# Design review: an antibody Fv against a Caudoviricetes membrane-bound protein

The starting design is an antibody Fv of 234 residues: VH: EVQLLESGGGLVQPGGSLRLSCAASGFTFEDHNMSWVRQAPGKGLEWVSTIVAYLDRTYDAESVKGRFTISRDNSKNTLYLQMNSLRAEDTAVYYCAKQANDDDDDDDDDYDEPWGQGTLVTVSS VL: QSALTQPRSVSGSPGQSVTISCTGTRSDVIRFAPFSWYQQHPGKAPKVIIYDVSKRQSGVPDRFSGSKSGNTASLTISGLQAEDEADYYCSALKPRKLLFGGGTKVTVL

Its target is a membrane-bound protein from Caudoviricetes, or possibly one domain of it: MRITVEVRNGGVTESGLSLVDRDGNRYHWITRRYSSPLFYLLDNEWLKVRLTVLEDGWGIKFARNVRVVK

Folding the sequences together gives this model.
């Protein structure tokens, strides 16, 4: 499912970056591309993104194809 | 085709100032982080400064912090480097570099981080 | 300046393989960082040849390959040719920093 949400930096992980939306939903973005502006967000900063949500059998949400939008 | 063209280099005295420009084309400029990288004659590559896309955020190498300011004008597809308090050790070819933006998990996308041809800055009495 | 250590030079005869190492000083610095390799011929701008550790840039011959083991990235040039004589730089992208190795001169004998 492709969604548009505002996210903040939810923390750097071993596999990439955790993104948190304004409702507190956490999306695990598996990535090695530290050039993304999302890695530079401070705790109180938000960017609007469009991303594909994938959910595993345990209800854990993952983000793919993450794009910053205006 | 992505193109980056640096300009504004030249001869300047120590303590002087110079502003470099980098004209960009062939990509959506505002969506990408941009960097300056320099190379002193006969030396290796040294990162200078990066400006982050979408954010009002920049990061500088320690050697230039407080003296150099990276900036961009997205309406003109142009990256800038304002260099103040120049020193002899700032003598180098300065390259403009585009960074790829966003991780695209689609295998069909080409990865492209081009550099310009460089502009020479010489700081000498 | 060099948080990434490369040998100063390597050499090989035409048709041989050479490998350039690139070692970070801290494992957490390079554990998740994307590595790139740049080729620079004299008087030319650097050109990316390998990105994301092991992916070749479009137009780069398949005799160039990249790999990583622990905190060491490697560039291997198999089937060495005269035009491969150049300087090679590794690079690692961290949040807020772009790291370069000191460069390795490849000589074709």
């Amino acid at each position: 499912m492709r969604i548009t949400v505002e996210v903040r930096n939810g923390g750097v992980t071993e596999s990439g970056l955790s993104l948190v939306d304004r409702d507190g939903n956490r999306y695990h973005w598996i990535t090695r591309r530290y050039s993304s502006p999302l890695f530079y967000l401070l705790d109180n900063e938000w960017l609007k993104v469009r991303l594909t949500v994938l959910e595993d059998g345990w209800g854990i949400k993952f983000a793919r194809n993450v794009r910053v939008v205006k | 085709e992505v193109q980056l063209l640096e300009s504004g280099g030249g001869l300047v005295q120590p303590g002087g100032s110079l502003r470099l420009s980098c004209a960009a084309s062939g990509f959506t400029f505002e969506d990408h982080n941009m960097s300056w990288v320099r190379q002193a004659p006969g030396k290796g590559l040294e990162w200078v400064s990066t400006i982050v896309a979408y954010l009002d955020r920049t990061y500088d190498a320690e050697s230039v912090k407080g003296r150099f300011t990276i900036s961009r004008d997205n309406s003109k597809n142009t990256l800038y480097l304002q260099m103040n308090s120049l020193r002899a050790e700032d003598t180098a070819v300065y390259y403009c570099a585009k960074q790829a933006n966003d991780d695209d998990d689609d295998d069909d996308d080409d990865y492209d981080e081009p550099w310009g041809q460089g502009t020479l800055v010489t700081v000498s009495s | 300046q060099s948080a990434l250590t490369q040998p100063r030079s390597v050499s090989g005869s035409p048709g041989q393989s050479v490998t350039i190492s690139c070692t970070g000083t801290r494992s957490d610095v390079i554990r998740f960082a994307p590595f790139s390799w740049y080729q620079q011929h004299p008087g030319k701008a650097p050109k990316v040849i390998i990105y994301d550790v092991s992916k070749r840039q479009s137009g780069v011959p398949d005799r160039f390959s990249g790999s990583k083991s622990g905190n060491t990235a490697s560039l291997t040039i198999s089937g060495l040719q005269a035009e491969d004589e150049a300087d090679y730089y590794c690079s690692a992208l961290k949040p807020r920093k772009l790291l370069f190795g000191g460069g390795t001169k490849v000589t074709v004998l």

All structures and outcomes are computed rather than measured, with each effect drawn from a comparison of predicted interfaces. Binder residues carry H: for the heavy chain or L: for the light chain, and target residues have no prefix. Numbering is sequential along each chain.

The Fv sits over the target stretch from R32 to L47. In CDR-H2, H:V52, H:Y54, H:L55 and H:Y59 cover a largely hydrophobic patch made of P37, Y40, L41, L47 and V68. Salt bridges flank it, from H:R57 to E45 and from H:E30 to K70.

The target's R32–S35 loop lies between the two chains. H:N33 and the backbone of H:A100 hydrogen-bond to S35, H:D103 pairs with R33, and L:D52 pairs with R32. Light-chain residues, including L:L93 and L:P95, surround Y34. Each mutant is made from and compared with the current lead, which at first is this design.

## H:D105N + H:D109H

Replacing these CDR-H3 aspartates leaves computed binding about the same. Position H:105 only grazes R64 and N65 as either aspartate or asparagine, and H:109 has no lasting contact in either form. Neither charge appears to matter much in this pose, and the starting design remains the current lead.

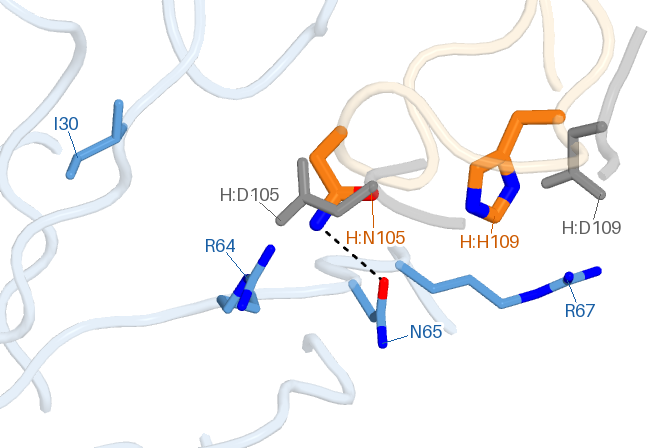
H:D105N + H:D109H is shown with the old side chains in gray, the new ones in orange, and target I30, R64, N65 and R67 in blue. In every panel, a dashed line is a polar contact in that particular model; the discussion ignores those that don't recur across predictions.

## H:Y111N + L:R31G

Computed binding holds roughly steady with this pair. H:Y111 gives up its contact with R33, and L:R31 its salt bridge to E14, with neither replacement settling against the target. Elsewhere, H:D104 gains a hydrogen bond to W29. The lost contacts may be dispensable, or the new bond may offset them. Neither swap is kept.

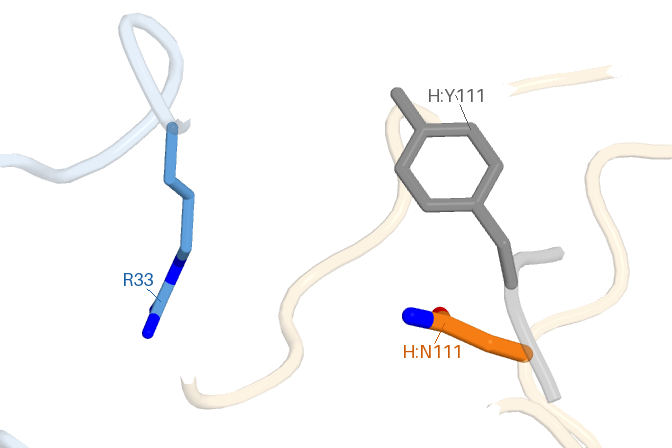
H:Y111N is shown with target R33.

## H:D103Y + L:L93E

Together these swaps send computed binding sharply up. In CDR-H3, the tyrosine stays against R33 and trades the aspartate's salt bridge for a backbone hydrogen bond. In CDR-L3, glutamate keeps the leucine's contact with Y34 and S35 while adding hydrogen bonds to the side chain and backbone of S35. A carboxylate plausibly suits this loop because it can accept bonds that leucine cannot.

The surroundings also rearrange. H:D102 pairs with R67, H:D105 pairs with R33, and H:N101 meets S35. H:Y111 leaves R33 and L:D52 loses its bridge to R32, while the like charges of L:K55 and R33 move apart. The gain cannot be assigned to either swap alone, and both enter the current lead.

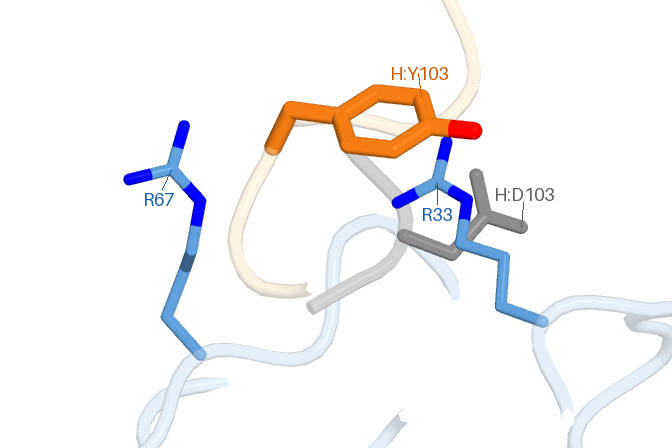
H:D103Y is shown with target R33 and R67, the old binder laid onto the new pose.

## H:A100S + H:D102H

Computed binding goes up with these CDR-H3 swaps, although their own contacts dwindle. Serine loses the alanine's faint touch on S35, and histidine only brushes R33 and R67, where aspartate had a salt bridge to R67. H:D104 also loses a bridge to R67, and H:N101 leaves S35.

The benefit may come through neighbouring H:Y103, which now also rests on W29 and S35 and moves its backbone hydrogen bond from R33 to T31. A better-seated ring could outweigh the lost charge pairs. This mutant becomes the current lead.

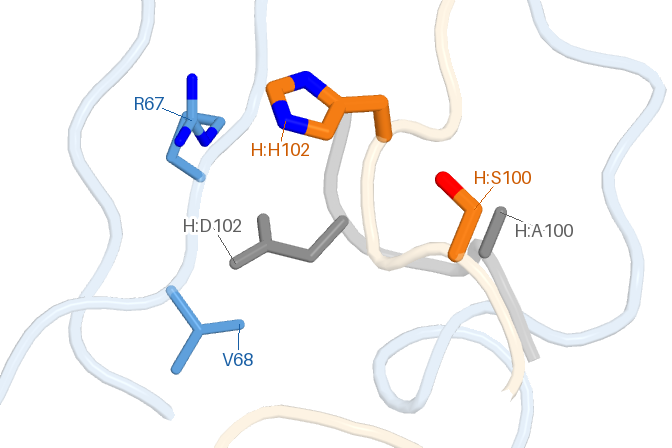
H:A100S + H:D102H is shown with target R67 and V68.

## L:Q57P + L:E93L

This pair takes computed binding down. The restored leucine still lies against Y34 and S35, but it cannot make the glutamate's hydrogen bonds to their backbone or to the S35 side chain. H:Q99 and H:S100 pick up contacts with S35, while H:D104 loses its bonds to the backbone of N65 and V66.

Position L:57 makes no stable contact before or after, so losing the glutamate is the likelier cause, though proline could affect CDR-L2 indirectly. Both swaps are dropped.

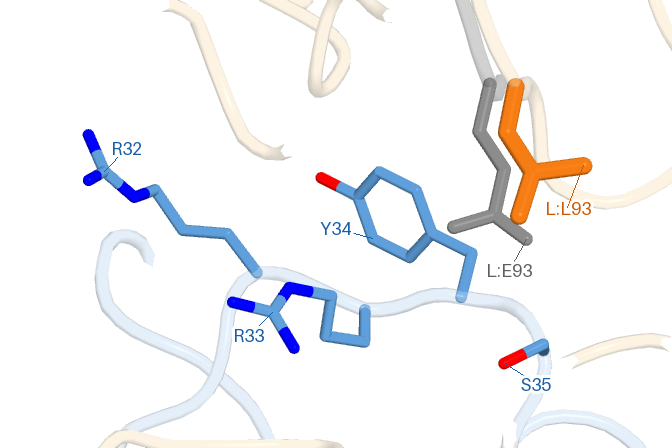
L:E93L is shown with target R32, R33, Y34 and S35.

## H:D104S

On its own, H:D104S brings computed binding down. The aspartate nestles against W29 and N65, hydrogen-bonding to W29 and to the backbone of N65 and V66. Serine bonds only to N65, and H:Y103 loses its backbone bond to T31. A new salt bridge from H:D105 to R64 does not make up the difference. The branched carboxylate probably ties together donors that a small hydroxyl cannot span, and the current lead keeps it.

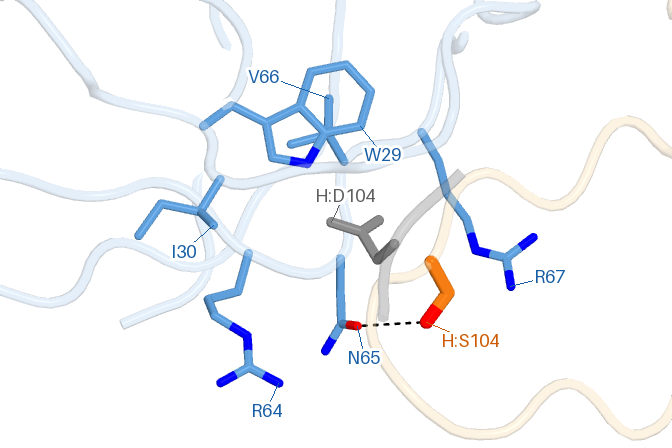
H:D104S is shown with target W29, R64, N65 and V66.

## H:Y54R

With arginine at this CDR-H2 position, computed binding falls. Tyrosine lies against P37, L47 and V68, whereas arginine keeps V68 and reaches K70. Replacing an aromatic ring with a flexible, positively charged side chain beside a lysine is a plausible cost. The swap is not carried forward.

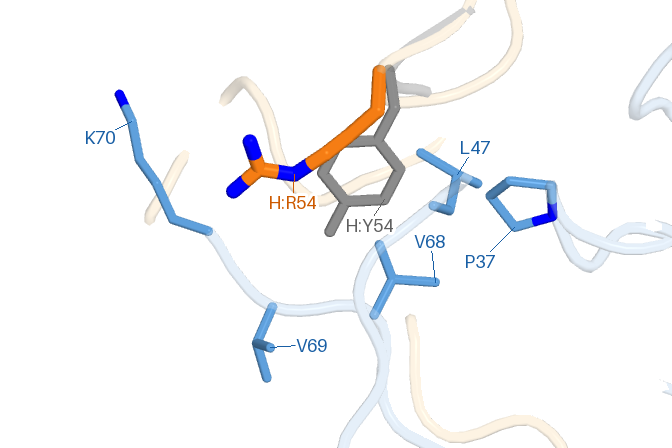
H:Y54R is shown with target P37, L47, V68 and K70.

## H:A53I + H:Y59D

Computed binding goes down steeply for this CDR-H2 pair. Isoleucine presses on P37, which alanine only skims, and aspartate keeps the tyrosine's contact with Y40 while adding a hydrogen bond to it. These contacts do not explain the drop. Crowding at H:53 or the cost of burying a charge at H:59 are possibilities that this mutant cannot separate. The current lead stands.

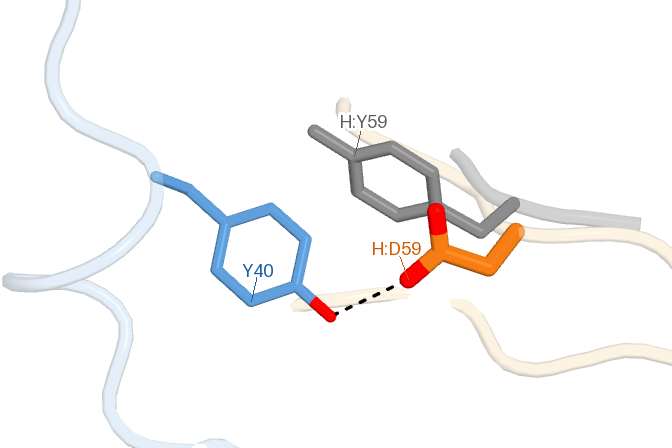
H:Y59D is shown with target Y40.

## H:Y54F

Removing the tyrosine's hydroxyl leaves computed binding essentially unchanged. Phenylalanine stays on V68 but no longer reaches P37 or L47. Arginine loses those same contacts, so its penalty more likely comes from its charge or its lack of a ring. The hydroxyl seems dispensable, but with nothing gained the current lead retains tyrosine.

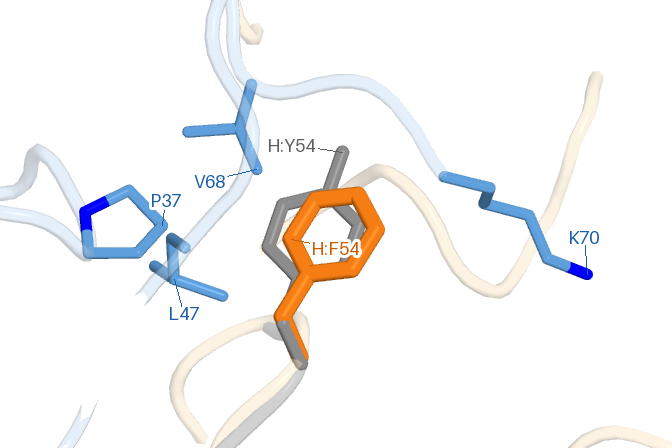
H:Y54F is shown with target P37, L47, V68 and K70.

## H:L55R + L:E93Y

A large fall in computed binding follows these swaps. In the current lead, H:L55 sits among P37, Y40, L41 and L47, and L:E93 hydrogen-bonds to the Y34–S35 backbone. The mutant cannot be placed reliably on the target, so its contacts are unknown. A charge in the hydrophobic patch could be disruptive, as could a bulky ring in place of the carboxylate. Neither swap is kept.

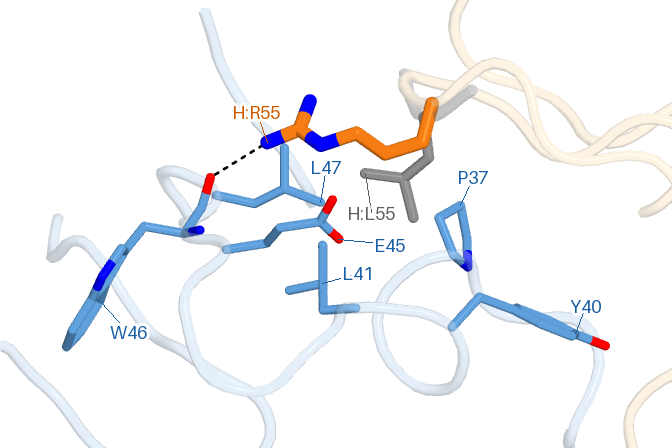
H:L55R is shown with target P37, Y40, L41 and L47.

## L:P95M

Computed binding hardly moves with methionine at this CDR-L3 position. The longer side chain keeps the proline's contact with Y34 and extends to F39 and Y40, while L:F32 gains contact with R32. The extra contact brings no clear predicted benefit, perhaps because a rigid residue gives way to a flexible one. Proline stays.

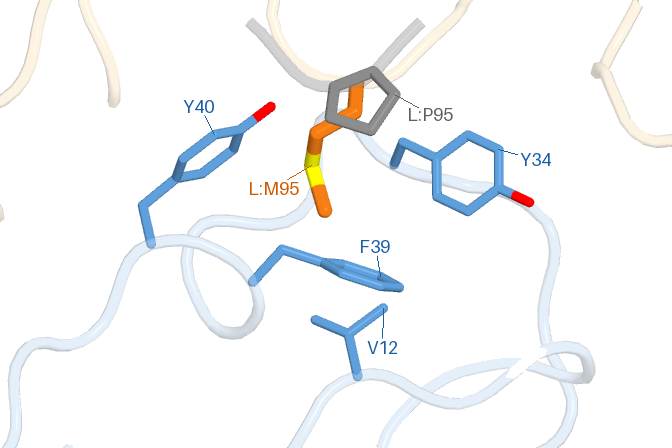
L:P95M is shown with target V12, Y34, F39 and Y40.

## H:Y103D + L:F32N

This mutant sends computed binding far down. H:Y103 spreads across W29, R33, S35, S36 and P37, whereas aspartate makes only a hydrogen bond to the N65 backbone. Next door, H:D104 loses its hold on W29 and on that same backbone.

In CDR-L1, position L:32 has only glancing contacts with R32 and Y34 either way, and asparagine adds one with E14. That points to the missing tyrosine as the main cause, without isolating it. The current lead is unchanged.

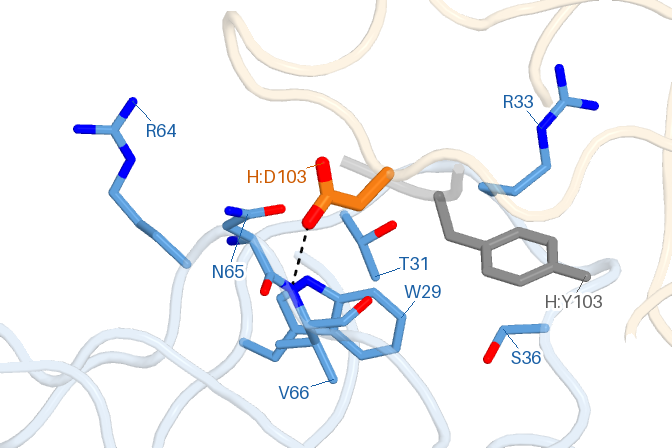
H:Y103D is shown with target W29, T31, R33, S36 and N65.

## H:Y103I + H:D106T

Computed binding drops heavily with these CDR-H3 swaps. Isoleucine touches R33 and makes a backbone hydrogen bond to it, but covers none of the ring's other partners. Threonine gives up the salt bridge from H:D106 to R64. H:D104 also loses its bond to W29 and L:R96 leaves Y40, although H:N101 meets P37.

Hydrophobicity alone may be no substitute for a broad ring, but the lost salt bridge could share the blame. Both swaps are set aside.

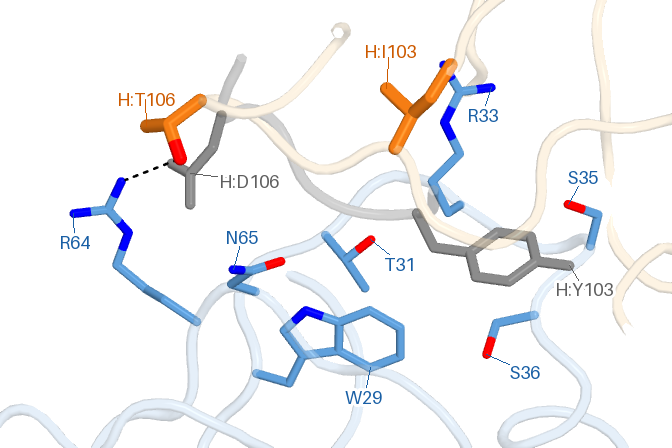
H:Y103I + H:D106T is shown with target W29, T31, R33, S35 and R64.

## H:Y103E + L:P34D

With these acidic swaps, computed binding goes down by a wide margin. Glutamate lies against W29 and V66 but loses the tyrosine's contacts from T31 to P37. In CDR-L1, aspartate only brushes R32 and R33, where proline rests against R32. H:D104 comes off W29, and H:L55 off P37.

The separate effects are unresolved, but nearby target arginines evidently do not guarantee that added acids will help. The current lead takes neither swap.

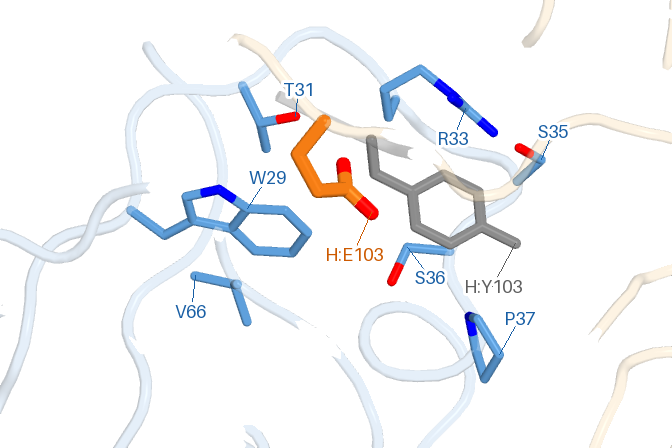
H:Y103E is shown with target W29, R33, S35, P37 and V66.

## H:N33F

Phenylalanine at this CDR-H1 position moves computed binding up. The asparagine's hydrogen bond to the S35 backbone gives way to a ring lying across S35, S36, P37 and Y40. S35 finds other hydrogen-bond partners in H:Y103 and the backbone of H:S100, and H:N101 gains a backbone bond to R67.

H:Y54 and H:Y103 lose contact with P37, and H:D104 no longer lies closely against W29, though it still hydrogen-bonds there. The ring probably fills the space between the target's loop and helix while CDR-H3 takes over the polar role. This swap joins the current lead.

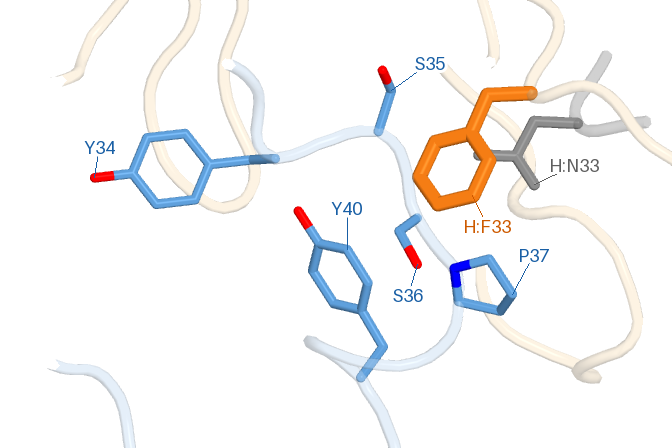
H:N33F is shown with target S35, S36, P37 and Y40.

## The final design and what the target favors

The best design overall carries H:N33F + H:A100S + H:D102H + H:D103Y + L:L93E. Its computed binding is far above that of the start, and its interface is predicted with confidence.

Its sequence is: VH: EVQLLESGGGLVQPGGSLRLSCAASGFTFEDHFMSWVRQAPGKGLEWVSTIVAYLDRTYDAESVKGRFTISRDNSKNTLYLQMNSLRAEDTAVYYCAKQSNHYDDDDDDDYDEPWGQGTLVTVSS VL: QSALTQPRSVSGSPGQSVTISCTGTRSDVIRFAPFSWYQQHPGKAPKVIIYDVSKRQSGVPDRFSGSKSGNTASLTISGLQAEDEADYYCSAEKPRKLLFGGGTKVTVL

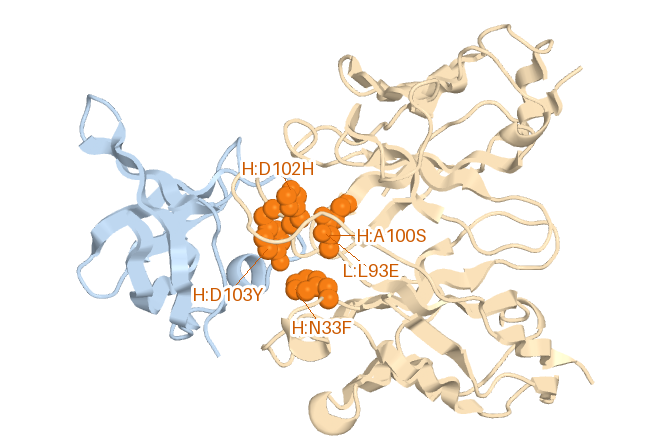
The whole final complex is shown with the target in pale blue, the binder in pale orange, and the side chains that differ from the start as orange spheres.

The predictions favor aromatic rings around the target's R33–Y40 stretch. Phenylalanine at H:33 is supported by a single swap. Tyrosine at H:103 reaches from W29 to S36, and every mutant that removes it has far lower computed binding, though each carries a second swap. On the hydrophobic patch, either tyrosine or phenylalanine serves at H:54, and paired swaps suggest keeping H:A53, H:L55 and H:Y59.

Carboxylates are favored where they can accept hydrogen bonds from the target's backbone: aspartate at H:104 beside W29 and N65 and, on less direct evidence, glutamate at L:93 beside Y34 and S35. Salt bridges are a poorer guide, since computed binding goes up in mutants that give them up at H:102 and H:103. Positions H:105, H:109, H:111, L:31 and L:95 tolerate the swaps tried, at least in the designs where they are tested.

The predictions argue against arginine on the hydrophobic patch, against shrinking H:D104 to serine, and against trading a well-seated ring for an acid merely because the target is rich in arginine.